# Reading an antibody interface on IQGAP1, edit by edit

The target is IQGAP1, a ras GTPase-activating-like protein from jawed vertebrates, known as a large scaffold protein that links signalling to the actin cytoskeleton. The chain used here may be only one domain of it. The binder is an antibody Fv, with one heavy and one light variable domain.

Target sequence: MCCLFELLGLAAVTRINAAIRMGNSEKTMAEMMNPEAQLPEVYAFAADLYQKELATLQQQSHDGNLTHLELSVAVEMFSSVALINRALDSGDVSTVWKQ

Starting binder, heavy then light: VH: QVQLVQSGAEVKKPGSSVKVSCKASGYTFSKSFMHWVRQAPGQGLEWIGYIFPYNSYTEYNQKFKDKATITADESTNTAYMELSSLRSEDTAVYYCARLDLDEPYWGQGTLVTVSS VL: DIQMTQSPSTLSASVGDRVTITCSASSSISYLHWYQQKPGKAPKLLIYTTSNLQSGVPARFSGSGSGTEFTLTISSLQPDDFATYYCHQTWSVPRTFGQGTKVEVK

Computed backbone of the complex, before any changes:
């Protein structure tokens, strides 16, 4: 059971890295939203942000692939940035202040 | 099999509005972005914006923010784009498109002609 | 906005010619895509992410580049290749196209 779970997670990370290389924000979103990926919450409105920033990180990696840990940390960070930017654009400064 | 079928050609007077439809089939409509792209006669392609139908999230090219309104109806798998305050410069073929690089698909296009 | 400028705007060529179309971005991008369009038809994706051939696209098509300069090359032009070509960047919002390069019979 745990070996199958790890294999499913590794396959999901492989598909995410492939989608990022394709430059297709919709594909990257779909793969990151797959429960098998076990990533922090992903927001569809930030699809272009994720694609651009993850592609940048992937290009800077040693072997052209992001690990599950790297993806999880990056997604959490970019999701937080996306929520803050959306709050600033809407003019709701109360949400920003509570950060 | 993916299909994107758009509404028919429209002839409009300046100052009026038009609503173009794009009926989708062959994929999960709610979980895929629907893009709109225009092409004026003899001109190149311009990206207008997209919608994610699941939550109606839209993103627009700033050039078209006050011109176009993109919506979607999940119950009919149909995306819409409304163009307001039409001017002769808005005469173009308007495409809906699914721009997934694995399976990119374009509607057949809708000619909107604006003339007095 | 990132402006995409194609060169040349029109290219006259003969079957068998090597054709090169360039696309310049107003600021650095990490990748772009190439589309082919024939009259009365919707655009068709040829090359994604700078250099990858879409399924069903002949090997005579190739793409390369980085930063602000990208190229589409047709190694030996065929009759089916007379069309208009567009580069398209999806790196930054708004997504933008080049103005197009029409490849026509010499």
């Amino acid at each position: 059971m745990c070996c199958l779970f790890e294999l499913l997670g590794l396959a999901a990370v492989t598909r995410i890295n492939a989608a990022i290389r394709m430059g297709n924000s919709e594909k990257t979103m779909a793969e990151m939203m797959n429960p098998e990926a076990q990533l922090p919450e992903v927001y569809a409105f930030a699809a272009d942000l994720y694609q651009k920033e993850l592609a940048t990180l992937q290009q800077q990696s040693h072997d052209g692939n992001l690990t599950h840990l790297e993806l999880s940390v990056a997604v959490e960070m970019f999701s937080s940035v996306a929520l803050i930017n959306r709050a600033l654009d809407s003019g709701d400064v109360s949400t920003v202040w509570k950060q | 099999q993916v299909q994107l079928v758009q509404s028919g050609a429209e002839v409009k007077k300046p100052g009026s509005s038009v609503k173009v439809s794009c009926k989708a089939s062959g994929y999960t409509f709610s979980k895929s972005f629907m893009h709109w792209v225009r092409q004026a006669p003899g001109q190149g392609l311009e990206w207008i914006g997209y919608i994610f139908p699941y939550n109606s999230y839209t993103e627009y090219n700033q050039k078209f923010k006050d011109k176009a309104t993109i919506t979607a109806d999940e119950s009919t798998n149909t995306a819409y784009m409304e163009l307001s305050s039409l001017r002769s410069e808005d005469t173009a073929v308007y495409y809906c498109a699914r721009l997934d690089l694995d399976e990119p698909y374009w509607g057949q296009g809708t000619l909107v002609t604006v003339s007095s | 906005d990132i402006q995409m400028t194609q060169s040349p705007s029109t290219l006259s060529a003969s079957v068998g010619d090597r054709v090169t179309i360039t696309c310049s971005a107003s600021s650095s991008i990490s990748y772009l895509h190439w589309y082919q369009q024939k009259p009365g038809k919707a655009p068709k994706l040829l090359i994604y992410t700078t250099s990858n051939l879409q399924s069903g696209v002949p090997a005579r098509f190739s793409g390369s580049g980085s930063g602000t300069e990208f190229t589409l090359t047709i190694s030996s032009l065929q009759p089916d290749d007379f069309a208009t070509y567009y580069c398209h960047q999806t790196w930054s919002v708004p997504r933008t196209f080049g103005q197009g390069t029409k490849v026509e019979v010499k």

The site discussed here is mostly helical, from Met22 to Ala55 of the target, with loops around Gly23-Asn24 and Ala44-Phe45. It mixes greasy side chains (Met22, Met29, Met33) with acids (Glu26, Asp48) and lysines (Lys27, Lys52). Binder residues are numbered straight along each chain, not by an antibody scheme.

Both the structures and the binding effects below were computed by a predictive model; none was measured in a laboratory. For the starting binder, the model settled on no reliable placement, so its contacts can't be read.

## Heavy L101N, heavy D102L and light Y31F

The first variant changed two neighbours in CDR-H3, Leu101 and Asp102 of the heavy chain, plus Tyr31 in CDR-L1 of the light chain. What the old residues touched is unknown.

When these edits were introduced into the starting binder, binding to the target was predicted to weaken. The new placement was no more reliable, so the contacts offer no explanation. The starting binder remained the running best.

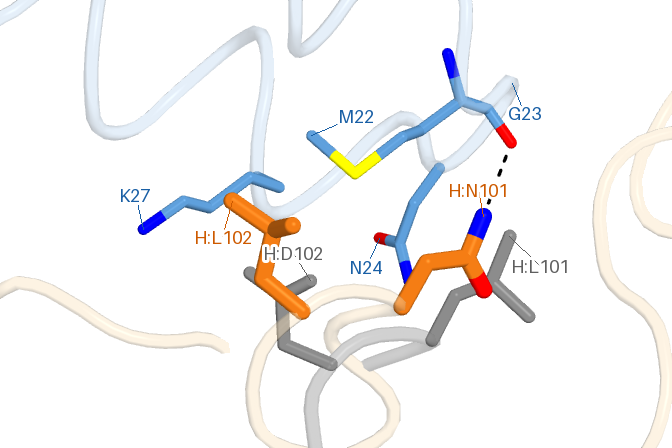
Heavy L101N and D102L, old side chains gray and new ones orange, with the target's Met22, Gly23, Asn24 and Lys27 in blue. In every panel, a dashed line is a polar contact in that particular model; the text counts only contacts that most of the models share.

## Heavy D100Y

This single edit swapped an acid for an aromatic residue in CDR-H3. The old Asp100 had no readable contacts.

The D100Y variant was built from the running best. Toward the target, it was predicted to be the stronger binder by a wide margin, and it became the new running best. Tyr100 now packed against the target's Glu26 and Lys27. The ring's broad surface may have helped, though there was no earlier contact to compare.

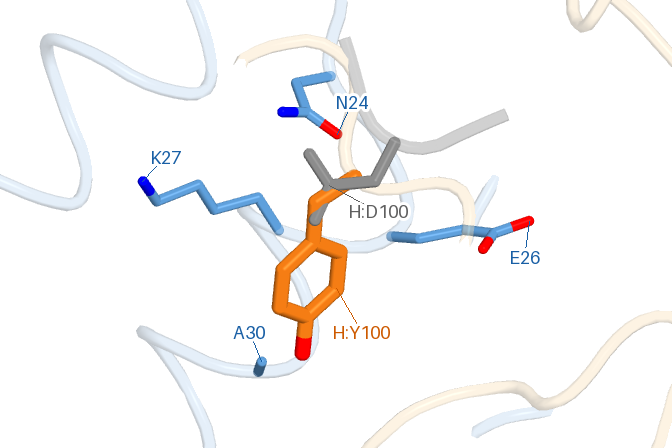
Heavy D100Y, with the target's Asn24, Glu26, Lys27 and Ala30.

## Heavy F52S, heavy Y57Q and heavy Y100T

These edits replaced three aromatic residues of the heavy chain. In CDR-H2, Phe52 packed on the target's Met33 and Ala44, and Tyr57 on Ala44 and Phe45. In CDR-H3, Tyr100 covered Glu26 and Lys27.

The binder bearing all three was predicted to engage the target far less tightly than the running best did, so none was kept. No reliable contacts remained for the new residues. Losing three rings at once probably cost too much nonpolar surface, but the variant can't say which mattered most.

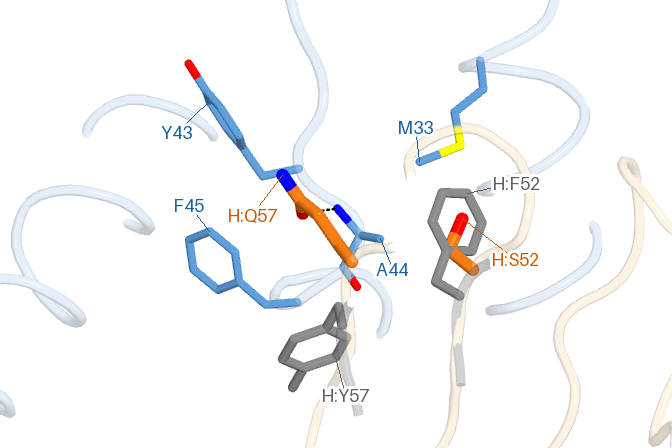
Heavy F52S and Y57Q, with the target's Met33, Tyr43, Ala44 and Phe45.

## Light S92D

Ser92 sits in CDR-L3 of the light chain, where it made only marginal contact with the target's Asp48 and Lys52. The edit put an acid there.

The S92D variant bound the target better, probably, by the model's prediction, and was carried forward. Asp92 formed a salt bridge with Lys52, although it also sat near the like-charged Asp48. Elsewhere, heavy Tyr54 now packed on Met33, and the backbone of heavy Leu101 hydrogen-bonded to Asn24. Pairing opposite charges at Lys52 is the likeliest reason for the gain.

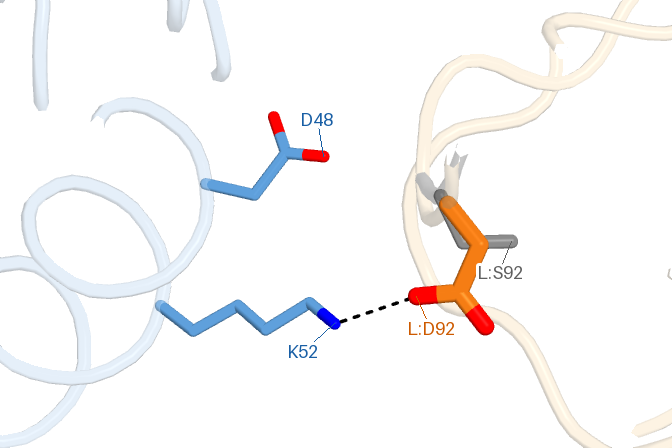
Light S92D, with the target's Asp48 and Lys52.

## Heavy L99M

Leu99, in CDR-H3 of the heavy chain, had just a glancing contact with the target's Asn24. Methionine is also nonpolar, but more flexible.

When L99M was introduced into the running best, binding to the target was predicted to weaken greatly, and the edit was dropped. Met99 held no steady contact. Two hydrogen bonds to Asn24 also vanished, one from the backbone of heavy Leu101 and one from heavy Asp102. Leu99 may therefore matter by supporting its loop, since its own contact was too small to explain the drop.

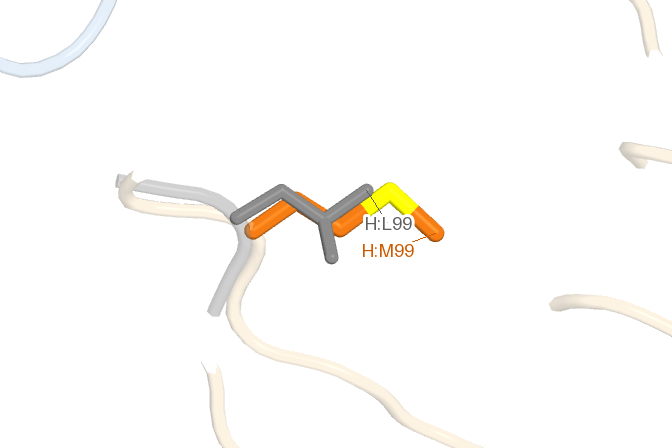
Heavy L99M; no target residue lies close enough to be drawn.

## Light R95K

Arg95, in CDR-L3 of the light chain, formed salt bridges with both Glu26 and Asp48 of the target. Lysine keeps the positive charge in a different side chain.

The R95K variant was built from the running best. Toward the target, it was predicted to be much the weaker binder, and Arg95 stayed. Lys95 kept Asp48 but lost Glu26. Also gone were heavy Tyr54's packing on Met33, the Leu101 backbone hydrogen bond to Asn24, and light Tyr31's hydrogen bond to Gln51. Arginine's larger charged group probably suits this acidic patch better.

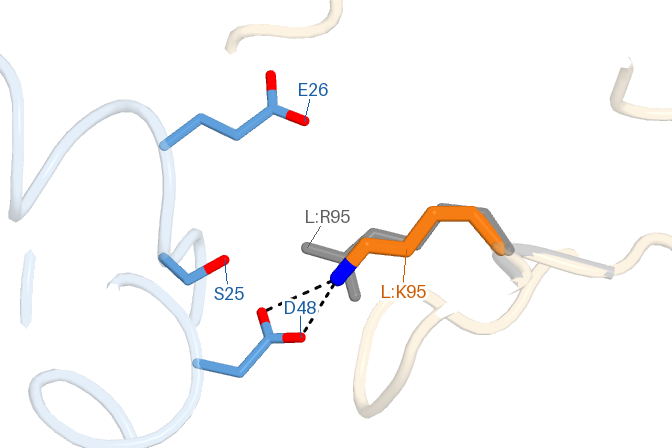
Light R95K, with the target's Ser25, Glu26 and Asp48.

## Light Y48L

Tyr48 is a framework residue of the light chain, yet it packed directly on the target's Met22. This edit removed its ring and hydroxyl.

The binder bearing Y48L was predicted to engage the target far less tightly than the running best did, so it was rejected. Leu48 still packed on Met22, and light Thr49 joined it. In CDR-H3, Tyr100 gave up its packing on Glu26 and Lys27 for a backbone hydrogen bond to Asn24, while Leu101 packed on Lys27. Heavy Tyr54 lost Met33. The smaller side chain may fill this spot less well.

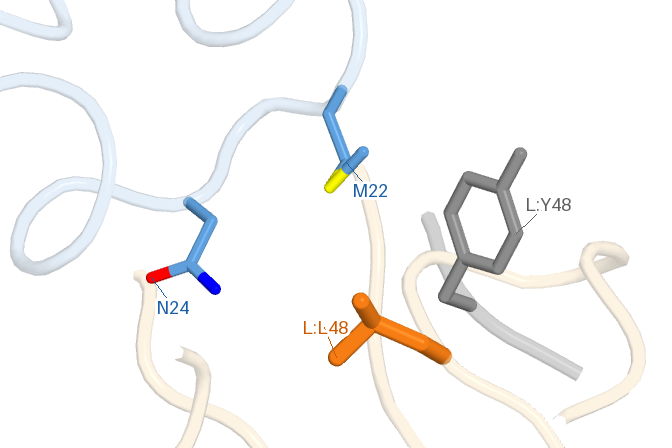
Light Y48L, with the target's Met22 and Asn24.

## Heavy N55D, heavy Y100D and light T50I

Heavy Asn55, in CDR-H2, only grazed the target's Ala44. Heavy Tyr100 packed on Glu26 and Lys27, and Y100D returned that position to its starting residue. Light Thr50, in CDR-L2, had no steady contact.

The variant with these edits bound the target better, probably, as predicted, and all three were carried forward. Asp100 hydrogen-bonded to Asn24, while Asp55 and Ile50 touched no more than their predecessors had. Heavy Phe52 gained Met29, and light Asp92 no longer crowded Asp48. On the other side, heavy Leu101 lost Met22 and heavy Asp102 its hydrogen bond to Asn24. Less repulsion near Asp48 may have helped, but no single edit can be credited.

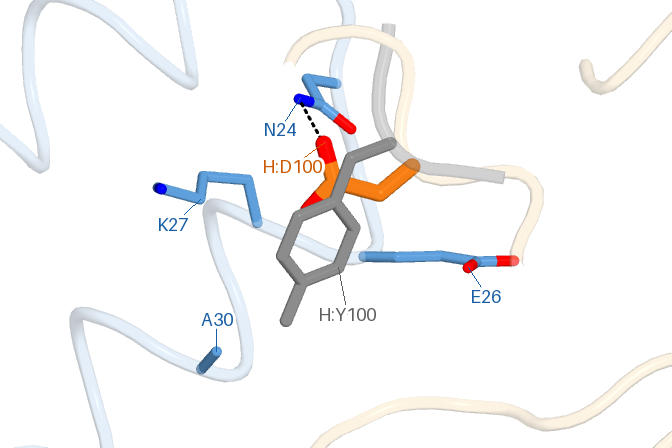
Heavy Y100D, with the target's Asn24, Glu26, Lys27 and Ala30.

## Heavy Y57V, heavy L101R and light D92S

Heavy Tyr57 packed on the target's Ala44 and Phe45. Heavy Leu101 packed on Asn24 and hydrogen-bonded to it through its backbone. Light Asp92 held its salt bridge with Lys52; D92S restored the starting serine.

When these edits were introduced into the running best, binding to the target was predicted to weaken greatly, and none was kept. Val57 reached only Phe45. Arg101 still packed on Asn24 but traded its backbone hydrogen bond for a side-chain one to the backbone of Gly23. Ser92 merely skimmed Asp48 and Lys52, and heavy Phe52 lost Met29. The missing charge pair at Lys52 is one plausible cause among several.

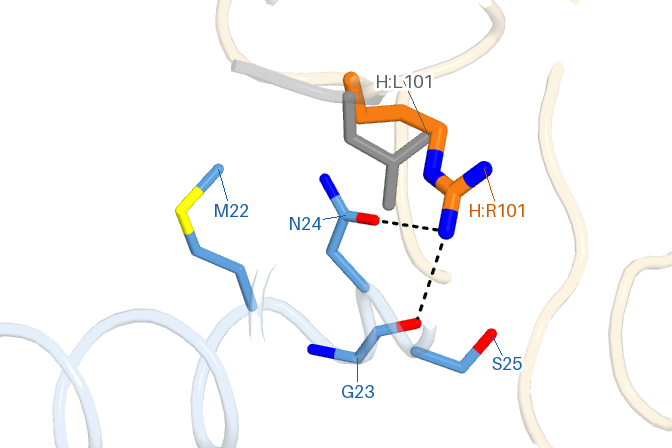
Heavy L101R, with the target's Met22, Gly23, Asn24 and Ser25.

## Heavy K31W, heavy F33H and heavy L101N

In CDR-H1, heavy Lys31 packed on the target's Met33 and Phe33 on Glu26 and Ala47. Heavy Leu101 packed on Asn24 and made its backbone hydrogen bond there.

This variant was built from the running best. Toward the target, it was predicted to be the weaker binder, and the running best stood. Trp31 spread over Met33, Asn34 and Pro35, but His33 kept only Glu26, and Asn101 had slight contact with Met22, Asn24 and Lys27. Heavy Tyr50 gained Glu26 as His35 lost its packing there; Phe52 exchanged Met29 and Ala44 for Ala30. Heavy Asp100 also came close to Glu26, and that like-charge pairing may have contributed.

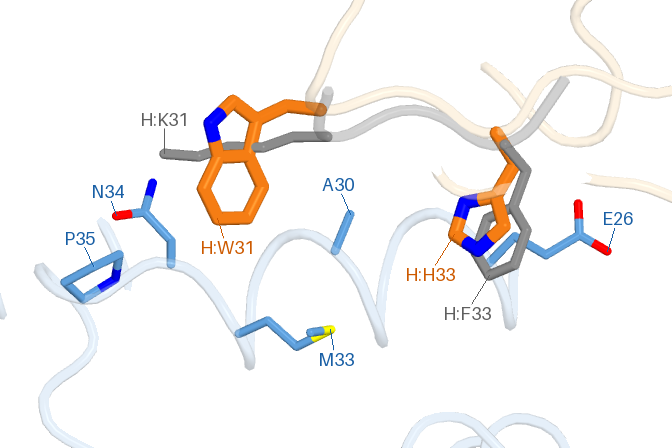
Heavy K31W and F33H, the old binder laid onto the new pose, with the target's Glu26, Ala30, Met33, Asn34 and Pro35.

## Heavy F33R, heavy Y57M and heavy D102Q

Heavy Phe33 packed on the target's Glu26 and Ala47, Tyr57 on Ala44 and Phe45. Heavy Asp102 packed on Met22 and formed a salt bridge with Lys27.

The binder bearing these edits was predicted to engage the target far less tightly than the running best did, and they were discarded. Arg33 gained salt bridges with Glu26 and Asp48, a hydrogen bond to Ser25 and a backbone one to Glu26. Yet the whole binder shifted: heavy Lys31 lost Met33, His35 its packing on Glu26, and Phe52 Met29, while heavy Glu59 neared like-charged Asp48. Met57 kept only Phe45. Gln102 kept Met22 but, being neutral, couldn't pair with Lys27, which may be part of the loss.

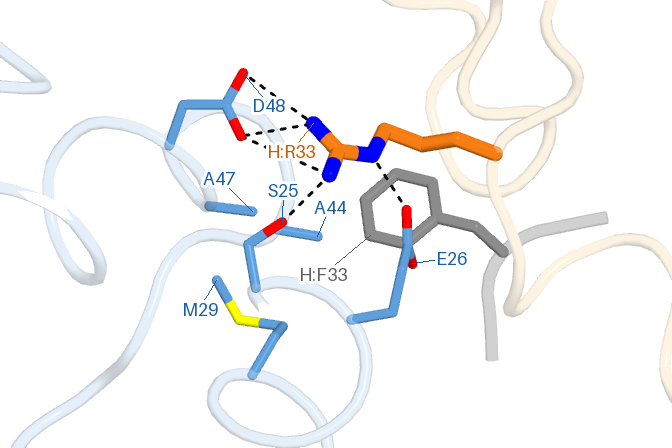
Heavy F33R, with the target's Ser25, Glu26, Met29, Ala44, Ala47 and Asp48.

## Heavy D55L, heavy L99D and heavy L101G

Heavy Asp55 and Leu99 made only slight contact, with the target's Ala44 and Glu26 respectively. Heavy Leu101 packed on Asn24 and hydrogen-bonded to it through its backbone.

This variant bound the target much worse, probably, according to the prediction, and the running best was unchanged. Asp99 made a backbone hydrogen bond to Asn24, Leu55 brushed Met33 and Ala44, and Gly101 barely met Lys27. Light Arg95 gained Glu26 and heavy Phe33 gained Met29, but heavy Lys31 and Tyr54 both lost Met33, and Phe52 lost Met29. Glycine has no side chain to pack with, a likely contributor.

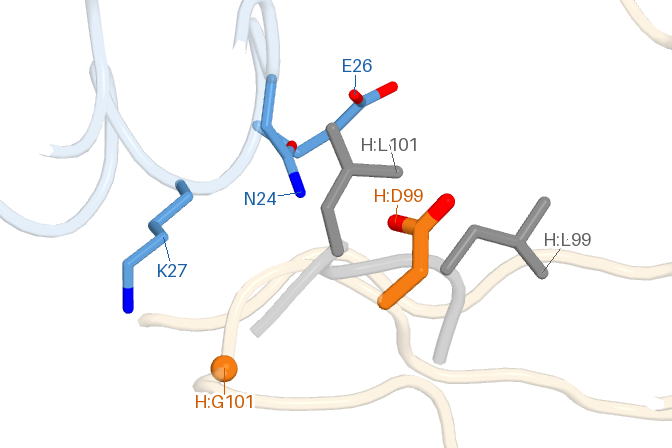
Heavy L99D and L101G, the old binder laid onto the new pose, with the target's Asn24, Glu26 and Lys27.

## Heavy F33L, heavy D100N and heavy L101F

Heavy Phe33 packed on the target's Glu26 and Ala47. Heavy Asp100 hydrogen-bonded to Asn24, and Leu101 both packed on Asn24 and bonded to it through its backbone.

When these edits were introduced into the running best, binding to the target was predicted to weaken greatly, so they were set aside. Leu33 lost Ala47. Asn100 kept its hydrogen bond, while Phe101 packed on Met22 and Asn24 without the backbone bond. Heavy Lys31 and Tyr54 lost Met33. Leucine's smaller side chain at position 33 may explain some of this.

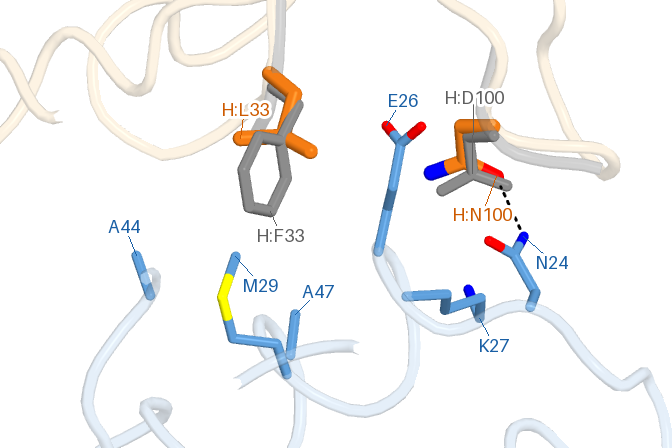
Heavy F33L and D100N, with the target's Asn24, Glu26, Lys27, Met29, Ala44 and Ala47.

## Heavy K31N, light S30N and light T90S

Heavy Lys31 packed on the target's Met33. Light Ser30, in CDR-L1, had no steady contact, and light Thr90, in CDR-L3, lightly touched Asp48.

This variant was built from the running best. Toward the target, it was predicted to be neither stronger nor weaker, and its edits were not carried forward. Asn31 packed on Ala30 as well as Met33; the two light-chain positions behaved as before. So little changed at the interface that an even result is unsurprising.

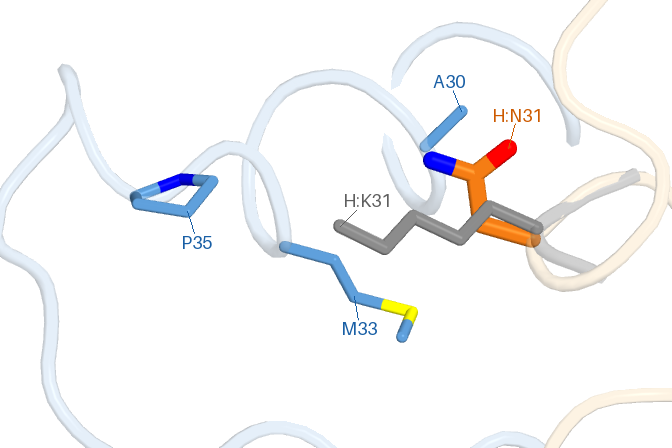
Heavy K31N, with the target's Ala30, Met33 and Pro35.

## Light R95W

In the running best, light Arg95 held a salt bridge with the target's Asp48. This edit replaced it with a large, uncharged aromatic residue.

The binder bearing R95W was predicted to engage the target far less tightly than the running best did, and it was not adopted. Trp95 packed on Glu26, and heavy Phe33 gained Met29. Neither contact seems to have made up for the lost charge pairing with Asp48.

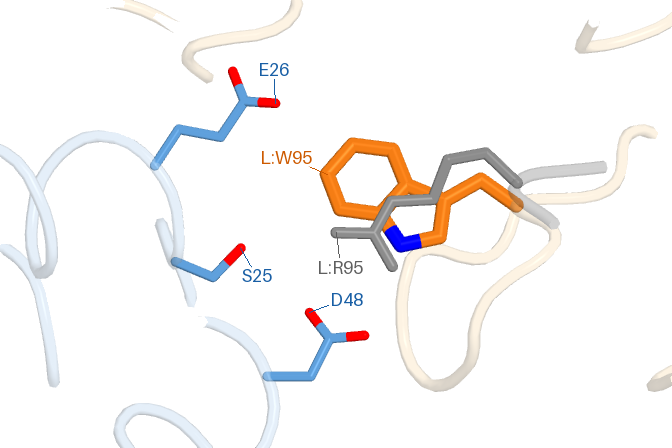
Light R95W, with the target's Ser25, Glu26 and Asp48.

## The best design overall

The best design was the variant that added heavy N55D, heavy Y100D and light T50I to the earlier light S92D. With heavy position 100 back to aspartate, it differs from the start at heavy 55, light 50 and light 92, and is predicted to bind far better.

Final binder, heavy then light: VH: QVQLVQSGAEVKKPGSSVKVSCKASGYTFSKSFMHWVRQAPGQGLEWIGYIFPYDSYTEYNQKFKDKATITADESTNTAYMELSSLRSEDTAVYYCARLDLDEPYWGQGTLVTVSS VL: DIQMTQSPSTLSASVGDRVTITCSASSSISYLHWYQQKPGKAPKLLIYTISNLQSGVPARFSGSGSGTEFTLTISSLQPDDFATYYCHQTWDVPRTFGQGTKVEVK

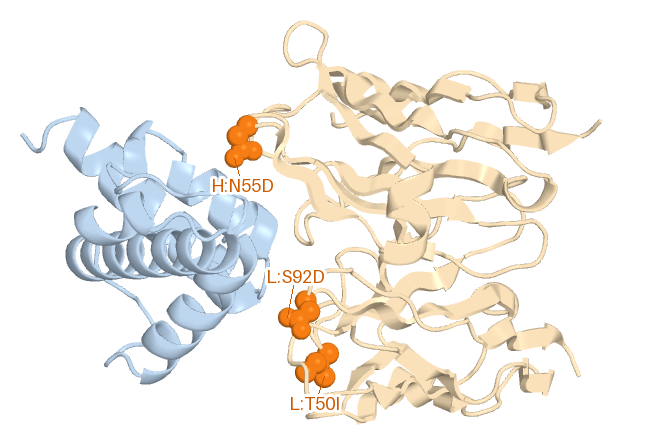
The whole final complex, target pale blue and binder pale orange, with side chains that differ from the start as orange spheres.

## What this target wants from a binder

The predictions favor charge pairing from the light chain. Position 95 gives the clearest lesson: arginine facing Asp48 and Glu26 outperformed both lysine and tryptophan, each tested alone. At light 92, an acid facing Lys52 helped on its own. Light Tyr48, against Met22, should also stay, since leucine alone was costly.

On the heavy chain, they favor aromatic residues at 33, 52 and 57, covering the ground from Glu26 to Ala47, and leucine at 101 beside Asn24. Every replacement there fell in a losing combination, so the individual costs are unknown. The same doubt covers Asp102, which pairs with Lys27. Leu99 deserves protection despite its slight contact, because even methionine alone did harm. Position 31 looks more tolerant, at least of asparagine.

Position 100 remains open: tyrosine helped early, yet aspartate belongs to the best design. Avoid giving up the charge pairs at Asp48 and Lys52, and be wary of placing acids against Glu26 or Asp48. A new salt bridge is no guarantee either, as the arginine at heavy 33 showed when the binder shifted around it.